# Nanobody variants against enoyl-CoA hydratase/methylglutaconyl-CoA hydratase

The target is enoyl-CoA hydratase/methylglutaconyl-CoA hydratase.

Target sequence: MTSSLVHSSIAGGVVTVTLDSPHNRNALSRQLMAEFSSRLAAAEQDPDVRVVLVRSSGRVFCAGADLAEARQGLSSDGPREIVRLQRQIATLPKPVVVELAGPVRAGGLGLVGAADIVIAADSVTFALTEVRLGLAPSAISLSLLPRLAPRAAADIFLSGRTFDAAEAAAIGLVTRCVPDDELAAAVAEALTELVKGSPQGLAETKRLLTSDLVSRIDRDGEQAAQRSAALFASPEAQRAMQAFLERR

Starting nanobody, numbered sequentially along the chain: EVQLQASGGGFVQPGGSLRLSCAASGATSSIYEMGWFRQAPGKEREFVSAITSTRYPKHYYADSVKGRFTISRDNSKNTVYLQMNSLRAEDTATYYCAWNEDVTVEGPGVYWGQGTQVTVSS

Here is the predicted structure of the unmutated complex.
């Protein structure tokens, strides 16, 4: 039995879900995604939970897909799980807040795009590196494209370039960024305001906010997952992932 | 292809100081992390320190060097420095510069320099 990779704790109407998979820098392994989904399901059912906070331990929020699992074929269902997670976050009848204290890459941006409120430290960086590995961010495009200005999306999707928190806020990827030493306080302030909402008010309001996103996921999700899985299995992507992983 | 040139190693007595430098060339990204690892004979390579290139850089240190080593960066030259003070015998190792535009220097995709020897002995 392996140790848990996702932890939860509840206080003051908030459940804090912490990504804690240090061996792969919080990459979306099968285990991490399953545990995360389980924590969200528990949060949905718990009447003491008004708001979900997602955060991470370590230096990285999420490094993206688990490329070792992808290379071994262990994640052939991985893109569908990422689509399911985006839908689960979007349909959860409670606000989901993401605290970004460290870098987010590739598949990890799907969690950011699906969340209701995202607060990033100024030092946080982002990149959609799929294009550099012979991949495309098909599964996570579902939650990202509705958030992003179209010209900005083309630039960051096609270049795979790294960008900072100020740019992420300007293009719509995150709600706002704050100085690193103010992150905890900014998140706490947002949570304090959110817990004042009635359970019914929060649920009905979030349904309004996410209806188009949920429709997009339901319409396009399976095709996006299949396209992503096909690219992961392709010879070009397999060679690129191997070369990347071997450079240590 | 990113290439890293490290320098500044040498022989020093316990309690002494050395300053390592590492210049990166061939990098096209303005956002990256640079850092230092070390490897003593018979031991695995271990993380020492890292600094990000962003406008508000973060500094990271292994517990064993915190308070004694300071990492800094020359914004104009893609160069990082490791000021090593209060050196101890256990700091003896080959020091390797690392560069990564993906996530951190502690993950895959890292470019490595050739290493520079630091020897602390009376």
């Amino acid at each position: 039995m392996t140790s848990s990779l996702v932890h939860s704790s509840i206080a003051g109407g908030v459940v804090t879900v912490t990504l804690d998979s240090p061996h792969n820098r919080n990459a979306l392994s099968r285990q991490l995604m399953a545990e995360f989904s389980s924590r969200l399901a528990a949060a949905e059912q718990d009447p003491d939970v008004r708001v979900v906070l997602v955060r991470s331990s370590g230096r990285v929020f999420c490094a993206g897909a688990d490329l070792a699992e992808a290379r071994q074929g262990l994640s052939s269902d991985g893109p569908r799980e990422i689509v399911r997670l985006q839908r689960q976050i979007a349909t959860l009848p409670k606000p989901v807040v993401v605290e970004l204290a460290g870098p987010v890459r590739a598949g990890g941006l799907g969690l950011v795009g699906a969340a209701d409120i995202v607060i990033a430290a100024d030092s946080v960086t982002f990149a959609l590196t799929e294009v550099r590995l012979g991949l495309a961010p098909s599964a996570i495009s579902l939650s990202l494209l509705p958030r992003l200005a179209p010209r900005a999306a083309a630039d960051i999707f096609l270049s795979g370039r790294t960008f900072d928190a100020a740019e992420a806020a300007a293009i719509g990827l995150v709600t706002r960024c704050v100085p690193d030493d103010e992150l905890a306080a900014a998140v706490a302030e947002a949570l304090t305001e959110l817990v004042k909402g009635s359970p019914q008010g929060l649920a009905e309001t979030k349904r309004l906010l996410t209806s188009d996103l949920v429709s997009r996921i339901d319409r396009d999700g399976e095709q996006a997952a299949q396209r992503s899985a096909a690219l992961f299995a392709s010879p070009e992507a397999q060679r690129a992932m191997q070369a990347f992983l071997e450079r240590r | 292809e990113v290439q890293l040139q490290a320098s500044g190693g040498g022989f020093v007595q316990p309690g002494g100081s050395l300053r390592l430098s590492c210049a990166a060339s061939g990098a096209t990204s303005s956002i990256y992390e640079m850092g230092w690892f070390r490897q003593a004979p018979g031991k695995e390579r271990e993380f020492v320190s890292a600094i990000t290139s962003t406008r508000y850089p973060k500094h990271y240190y292994a517990d064993s060097v915190k308070g004694r080593f300071t990492i800094s960066r020359d914004n104009s030259k893609n160069t990082v420095y490791l000021q090593m003070n209060s050196l101890r015998a256990e700091d003896t190792a080959t020091y390797y510069c690392a560069w990564n535009e993906d996530v951190t220097v502690e993950g895959p995709g890292v470019y490595w320099g050739q290493g520079t020897q630091v020897t602390v002995s009376s």

All structures, and all verdicts on whether a change strengthens, weakens or preserves binding, are computed rather than measured.

## CDR3 and the neighbouring loops

The first variant is G109D in the binder's CDR3, where the glycine hydrogen-bonds to the backbone of target F244 and R247. Computed binding goes down. The aspartate forms a salt bridge with target R248, but the backbone bonds disappear, as does the one from binder E101 to target T162. A new charge pair seems poor compensation for close main-chain pairing.

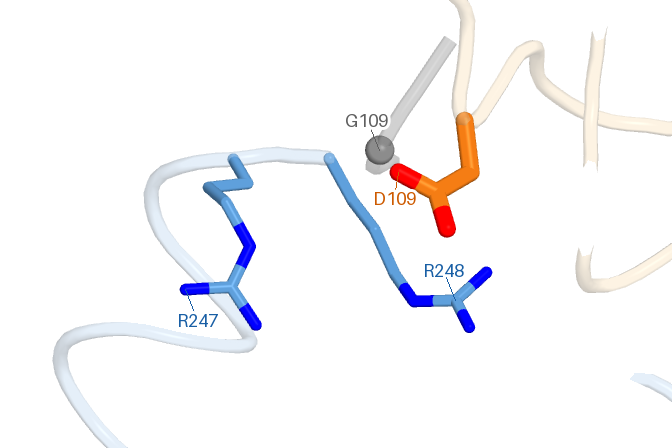
G109D near target R247 and R248, with the old binder laid onto the new pose, the old residue gray, the new one orange and target residues blue. In every panel, a dashed line is a polar contact in that particular model; the discussion ignores those that don't recur across predictions.

Next, E33D shortens a CDR1 acid paired with target R59, and V103T alters a valine resting against target V60, P103 and R105. The pair is predicted to be tolerated, without a gain, so the parent sequence stays. D33 keeps the salt bridge, while T103 retains only R105, suggesting that the valine's hydrophobic contacts contribute little.

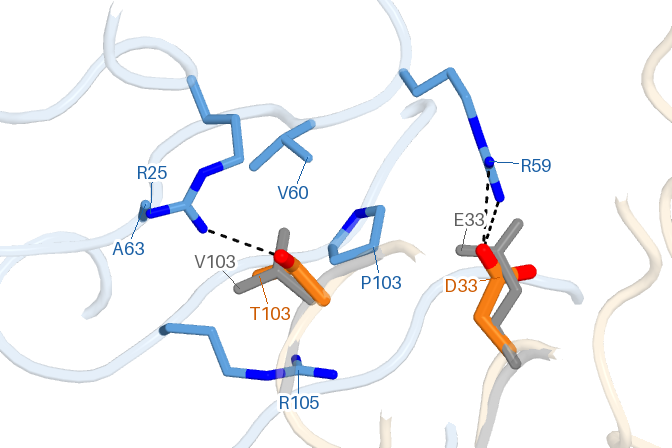
V103T and E33D with target R25, R59, V60, P103 and R105.

V103N replaces the same valine, and E106D shortens another acid that pairs with target R59. Computed binding is about level, and neither change is kept. N103 only grazes target R105, D106 preserves the salt bridge, and binder G109 loses its backbone pairing with target R247. The flexible arginine at target position 59 apparently accommodates either length of acid.

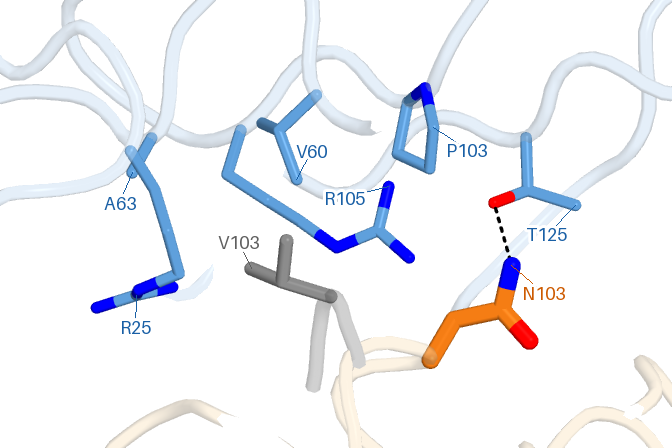
V103N among target R25, V60, P103 and R105.

Y56F removes the hydroxyl from a CDR2 ring lying against target D122, while D102G deletes a side chain that pairs with target R105 and touches F244. This variant is predicted to bind more tightly and becomes the parent sequence. F56 contacts both D122 and S123 of the target, and G102 hydrogen-bonds to R105 through its backbone. Glycine may let the loop settle more comfortably, or the ring may sit better; the effects cannot be separated.

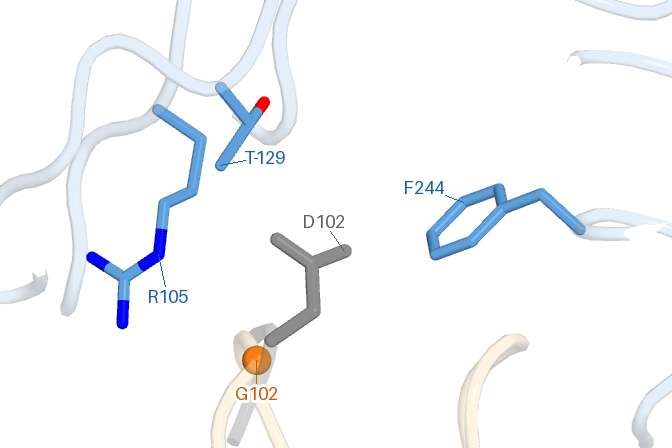
D102G beside target R105, T129 and F244.

E101P and V110P put prolines on both flanks of CDR3. In the parent sequence, E101 has a salt bridge to target R132 and a backbone hydrogen bond to T162, while V110 pairs with the backbone of target R247 and touches R248. Computed binding falls steeply, and the nanobody can no longer be placed reliably. Proline lacks an amide hydrogen and restricts the main chain, so either change could disrupt those bonds or the loop's shape.

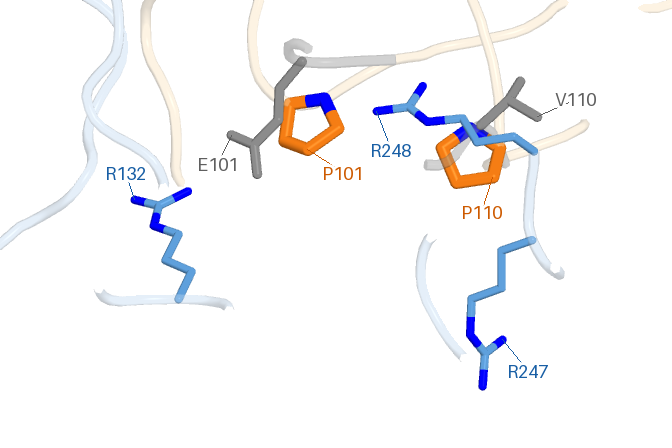
E101P and V110P with target R132, R247 and R248.

T104F and P108Y introduce aromatic rings where the threonine meets target R59 and the proline lies against target F244 and L245. The combination underperforms in silico. F104 makes only glancing contact with R59, Y108 keeps F244 alone, and binder G102 and V103 both let go of target R105. The larger side chains probably shift the loop.

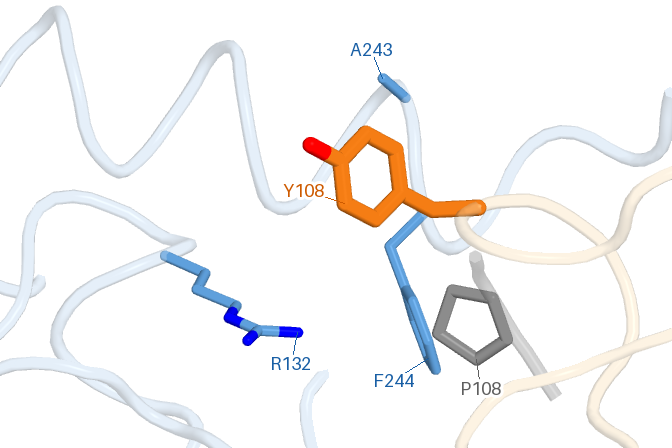
P108Y near target R132, A243 and F244, with the old binder laid onto the new pose.

G102S adds a side chain where the binder's backbone bonds to target R105, and E106Y replaces an acid paired with target R59. Together they are expected to reduce affinity. S102 keeps the hydrogen bond, but Y106 merely leans on R59, and binder F56, V103 and V110 shed some contacts. The lost charge pair is a plausible cause, though the serine may contribute.

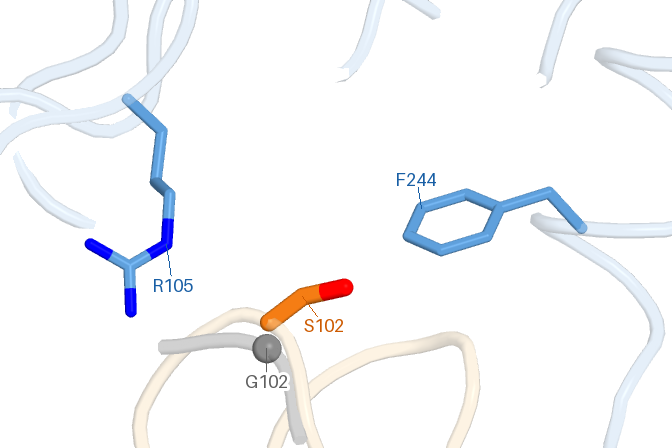
G102S beside target R105 and F244.

N100S changes a residue with no consistent target contact, and V103E puts an acid in place of the valine against target V60, P103 and R105. Computed binding goes up, and both changes enter the parent sequence. E103 keeps the valine's contacts and adds a salt bridge to target R25. Glutamate's methylenes can cover nonpolar surface while its carboxylate reaches an arginine, which may explain a gain not seen with threonine or asparagine. An indirect contribution from S100 remains possible.

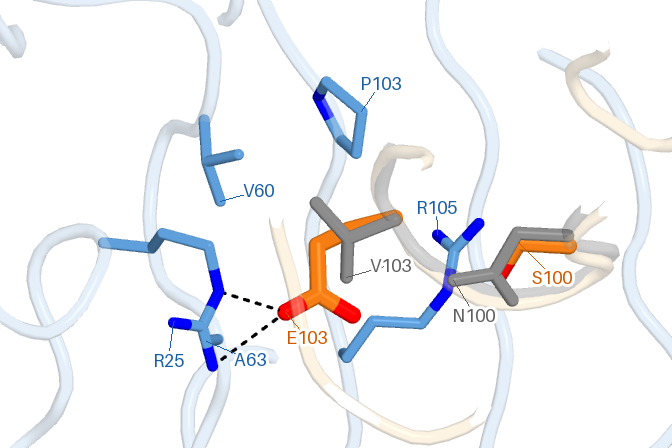
V103E and N100S with target R25, V60, P103 and R105.

## CDR2 and the target's C-terminal segment

K58S shortens a lysine that touches target S123 and pairs with D180; alongside it, G109D again replaces the glycine bonded to the backbone of target F244 and R247. The variant is predicted to bind far more weakly. S58 hydrogen-bonds to S123 and D180, and D109 forms a salt bridge with R247, but binder positions 109 and 110 lose their main-chain pairing. Giving up the lysine's charge probably compounds the harm seen with G109D alone.

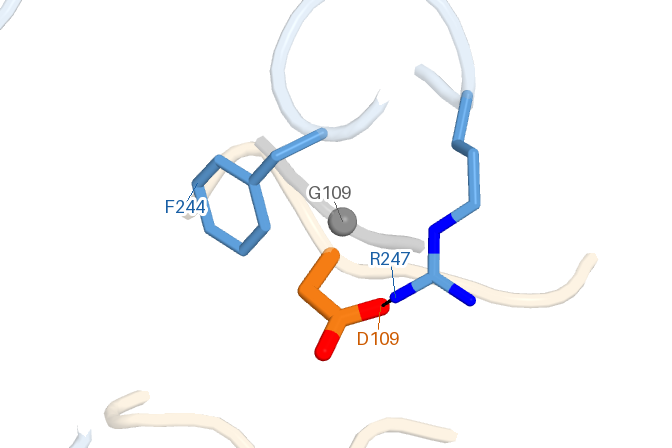
G109D beside target F244 and R247.

G102Y and G109L add bulk at the glycines whose backbones hold target R105 and the F244 to R247 stretch, respectively. This is predicted to be severely damaging. Both new side chains touch target F244, and Y102 keeps the R105 bond. However, the backbone pairing at 109 is gone, and binder I31 leaves target T125, T162 and F163. Since leucine disrupts that pairing just as aspartate does, the site may have no room for a side chain.

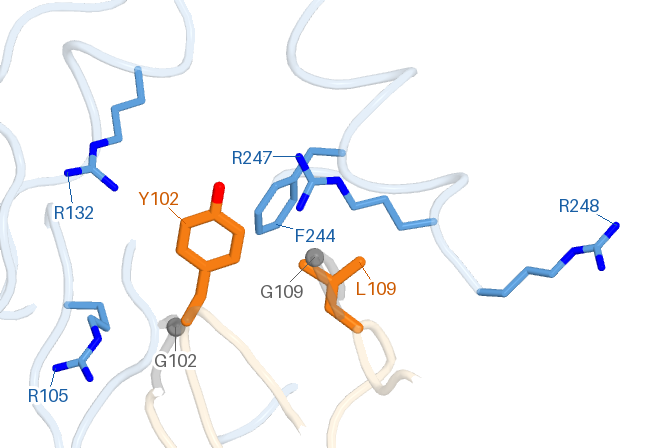
G102Y and G109L with target R105, F244, R247 and R248.

In CDR2, F56L replaces the ring against target D122 and S123, and K58V removes the lysine paired with target D180. Predicted affinity drops. L56 finds no lasting contact, and V58 only brushes S123 and D180. These smaller aliphatic residues seem to lack the reach, and at 58 the charge, for this polar patch.

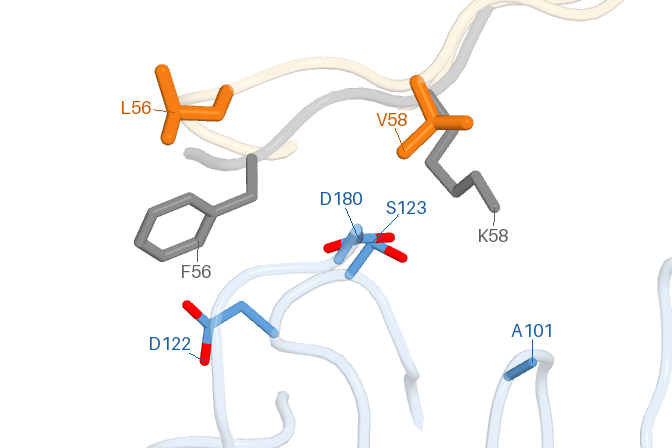
K58V and F56L with target A101, D122, S123 and D180.

T54D alters a threonine at the fringe of target S123 and T125, while P108L replaces the proline against target F244 and L245. The variant underperforms the parent sequence in silico. D54 remains peripheral and L108 keeps the proline's contacts, yet binder G109 and V110 lose their backbone bonds to the target. Proline may therefore matter for shaping the chain beyond it, as well as for its hydrophobic surface.

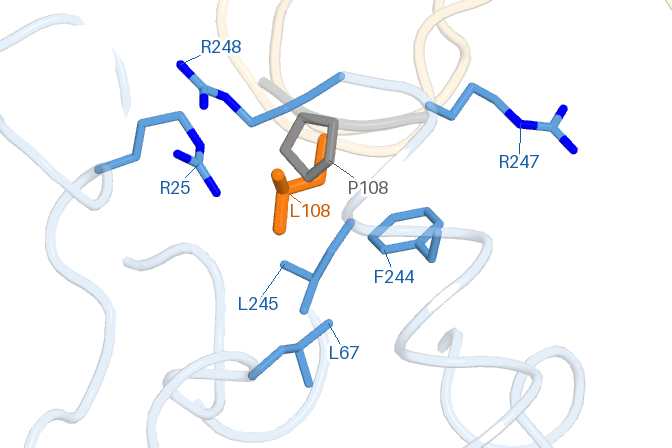
P108L among target F244, L245, R247 and R248.

## The CDR3 tip at target R25 and R59

T104D, made alone, places an acid where the threonine touches target R59. It is expected to reduce affinity. D104 leaves R59 for a salt bridge with target R25, while binder E103 loses its packing against R25 and bonds to target R105 and T125. Binder E101 also loses its bond to target T162. The adjacent acids may compete for one arginine and pull the loop out of position.

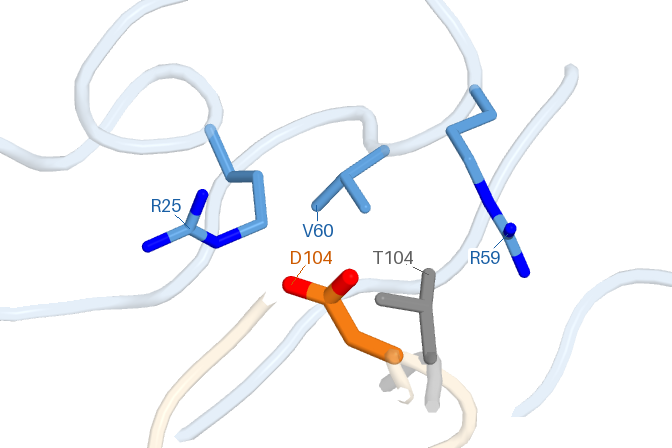
T104D with target R25, R59 and V60.

E106Y again removes an acid paired with target R59, now with G107T at a glycine lightly touching target R25 and R248. Computed binding declines. Y106 settles against R25, which T107 only skims; binder E103 loses its packing there, and G109 its backbone pairing with target R247. Lost charge and crowding around R25 are both plausible causes.

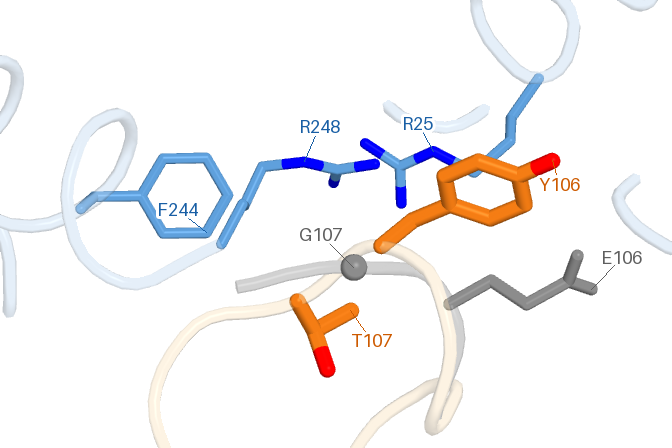
E106Y and G107T near target R25, F244 and R248, with the old binder laid onto the new pose.

G102D restores the original aspartate where glycine bonds to target R105, and T104Y enlarges the threonine against target R59. The pair is predicted to be damaging. D102 neither keeps the backbone bond nor recovers its former salt bridge. Y104 touches target R25 and R59, while binder E103 shifts and E101 loses its backbone bond, much as with T104D. Intruding on R25 from position 104 appears to unsettle the loop regardless of charge.

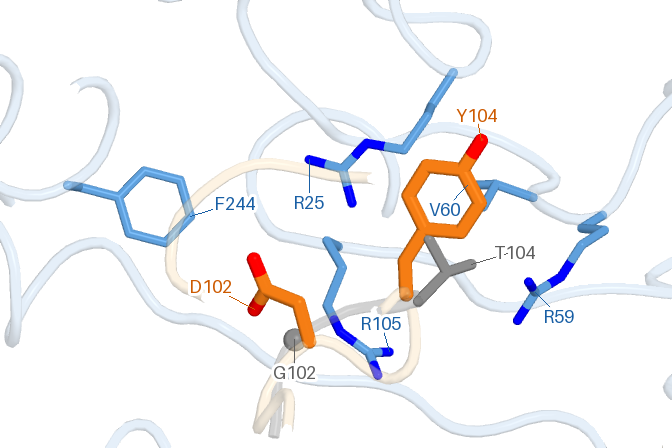
T104Y and G102D with target R25, R59, R105 and F244.

## The edge of CDR2

S53A removes the hydroxyl from a serine that has no regular contact with the target. The change is predicted to be advantageous and is kept. A53 likewise stays clear of the target, but nearby binder R55 gains a salt bridge with target D164. The effect is presumably indirect, through loop conformation; the contacts do not show how.

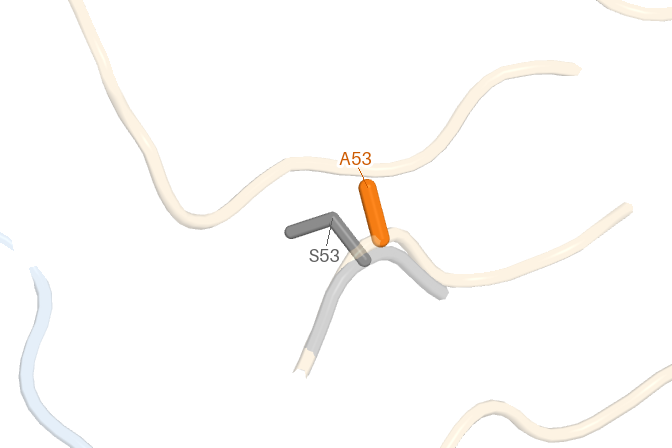
S53A, with no target residue close enough to be drawn.

## The interface as a whole

The best design overall carries S53A, Y56F, N100S, D102G and V103E. It is predicted to bind far more tightly than the starting nanobody, and its interface is modelled with confidence.

Final sequence: EVQLQASGGGFVQPGGSLRLSCAASGATSSIYEMGWFRQAPGKEREFVSAITATRFPKHYYADSVKGRFTISRDNSKNTVYLQMNSLRAEDTATYYCAWSEGETVEGPGVYWGQGTQVTVSS

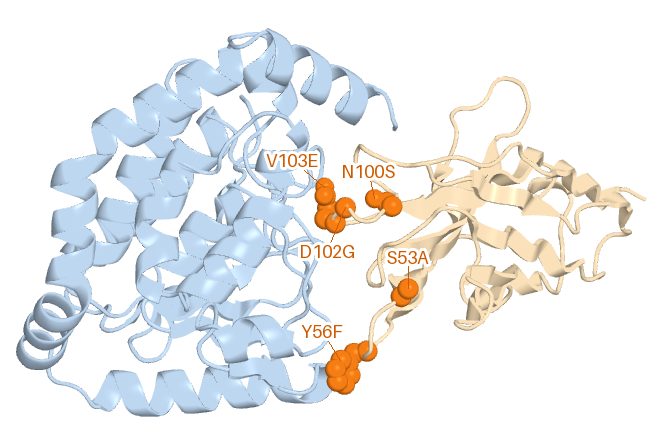
The final complex, with the target pale blue, the binder pale orange and side chains that differ from the start as orange spheres.

The predictions favor well-placed acids facing this arginine-rich surface: binder E33 at target R59, E101 at target R132, and E103 reaching target R25 while covering V60 and P103. Aspartate appears acceptable at binder 33 and 106. An acid at 106 is favored over tyrosine, although in the final model E106 bonds to target R248 through its backbone and no longer pairs with R59. CDR2 calls for the opposite charge, with binder R55 and K58 meeting target D164 and D180, along with an aromatic ring at 56 and alanine at 53. Binder I31 supplies nonpolar contact with target T125, T162 and F163.

The models also favor a compact CDR3 with an accessible backbone: glycine at 102, threonine at 104, proline at 108 against target F244 and L245, and G109 and V110 paired with the target's C-terminal main chain. Many of these preferences rest on paired changes and are tentative. The predictions argue against a side chain at 109, prolines at 101 and 110 together, bulky rings at the CDR3 tip, an extra acid at 104, and new salt bridges gained at the expense of backbone hydrogen bonds.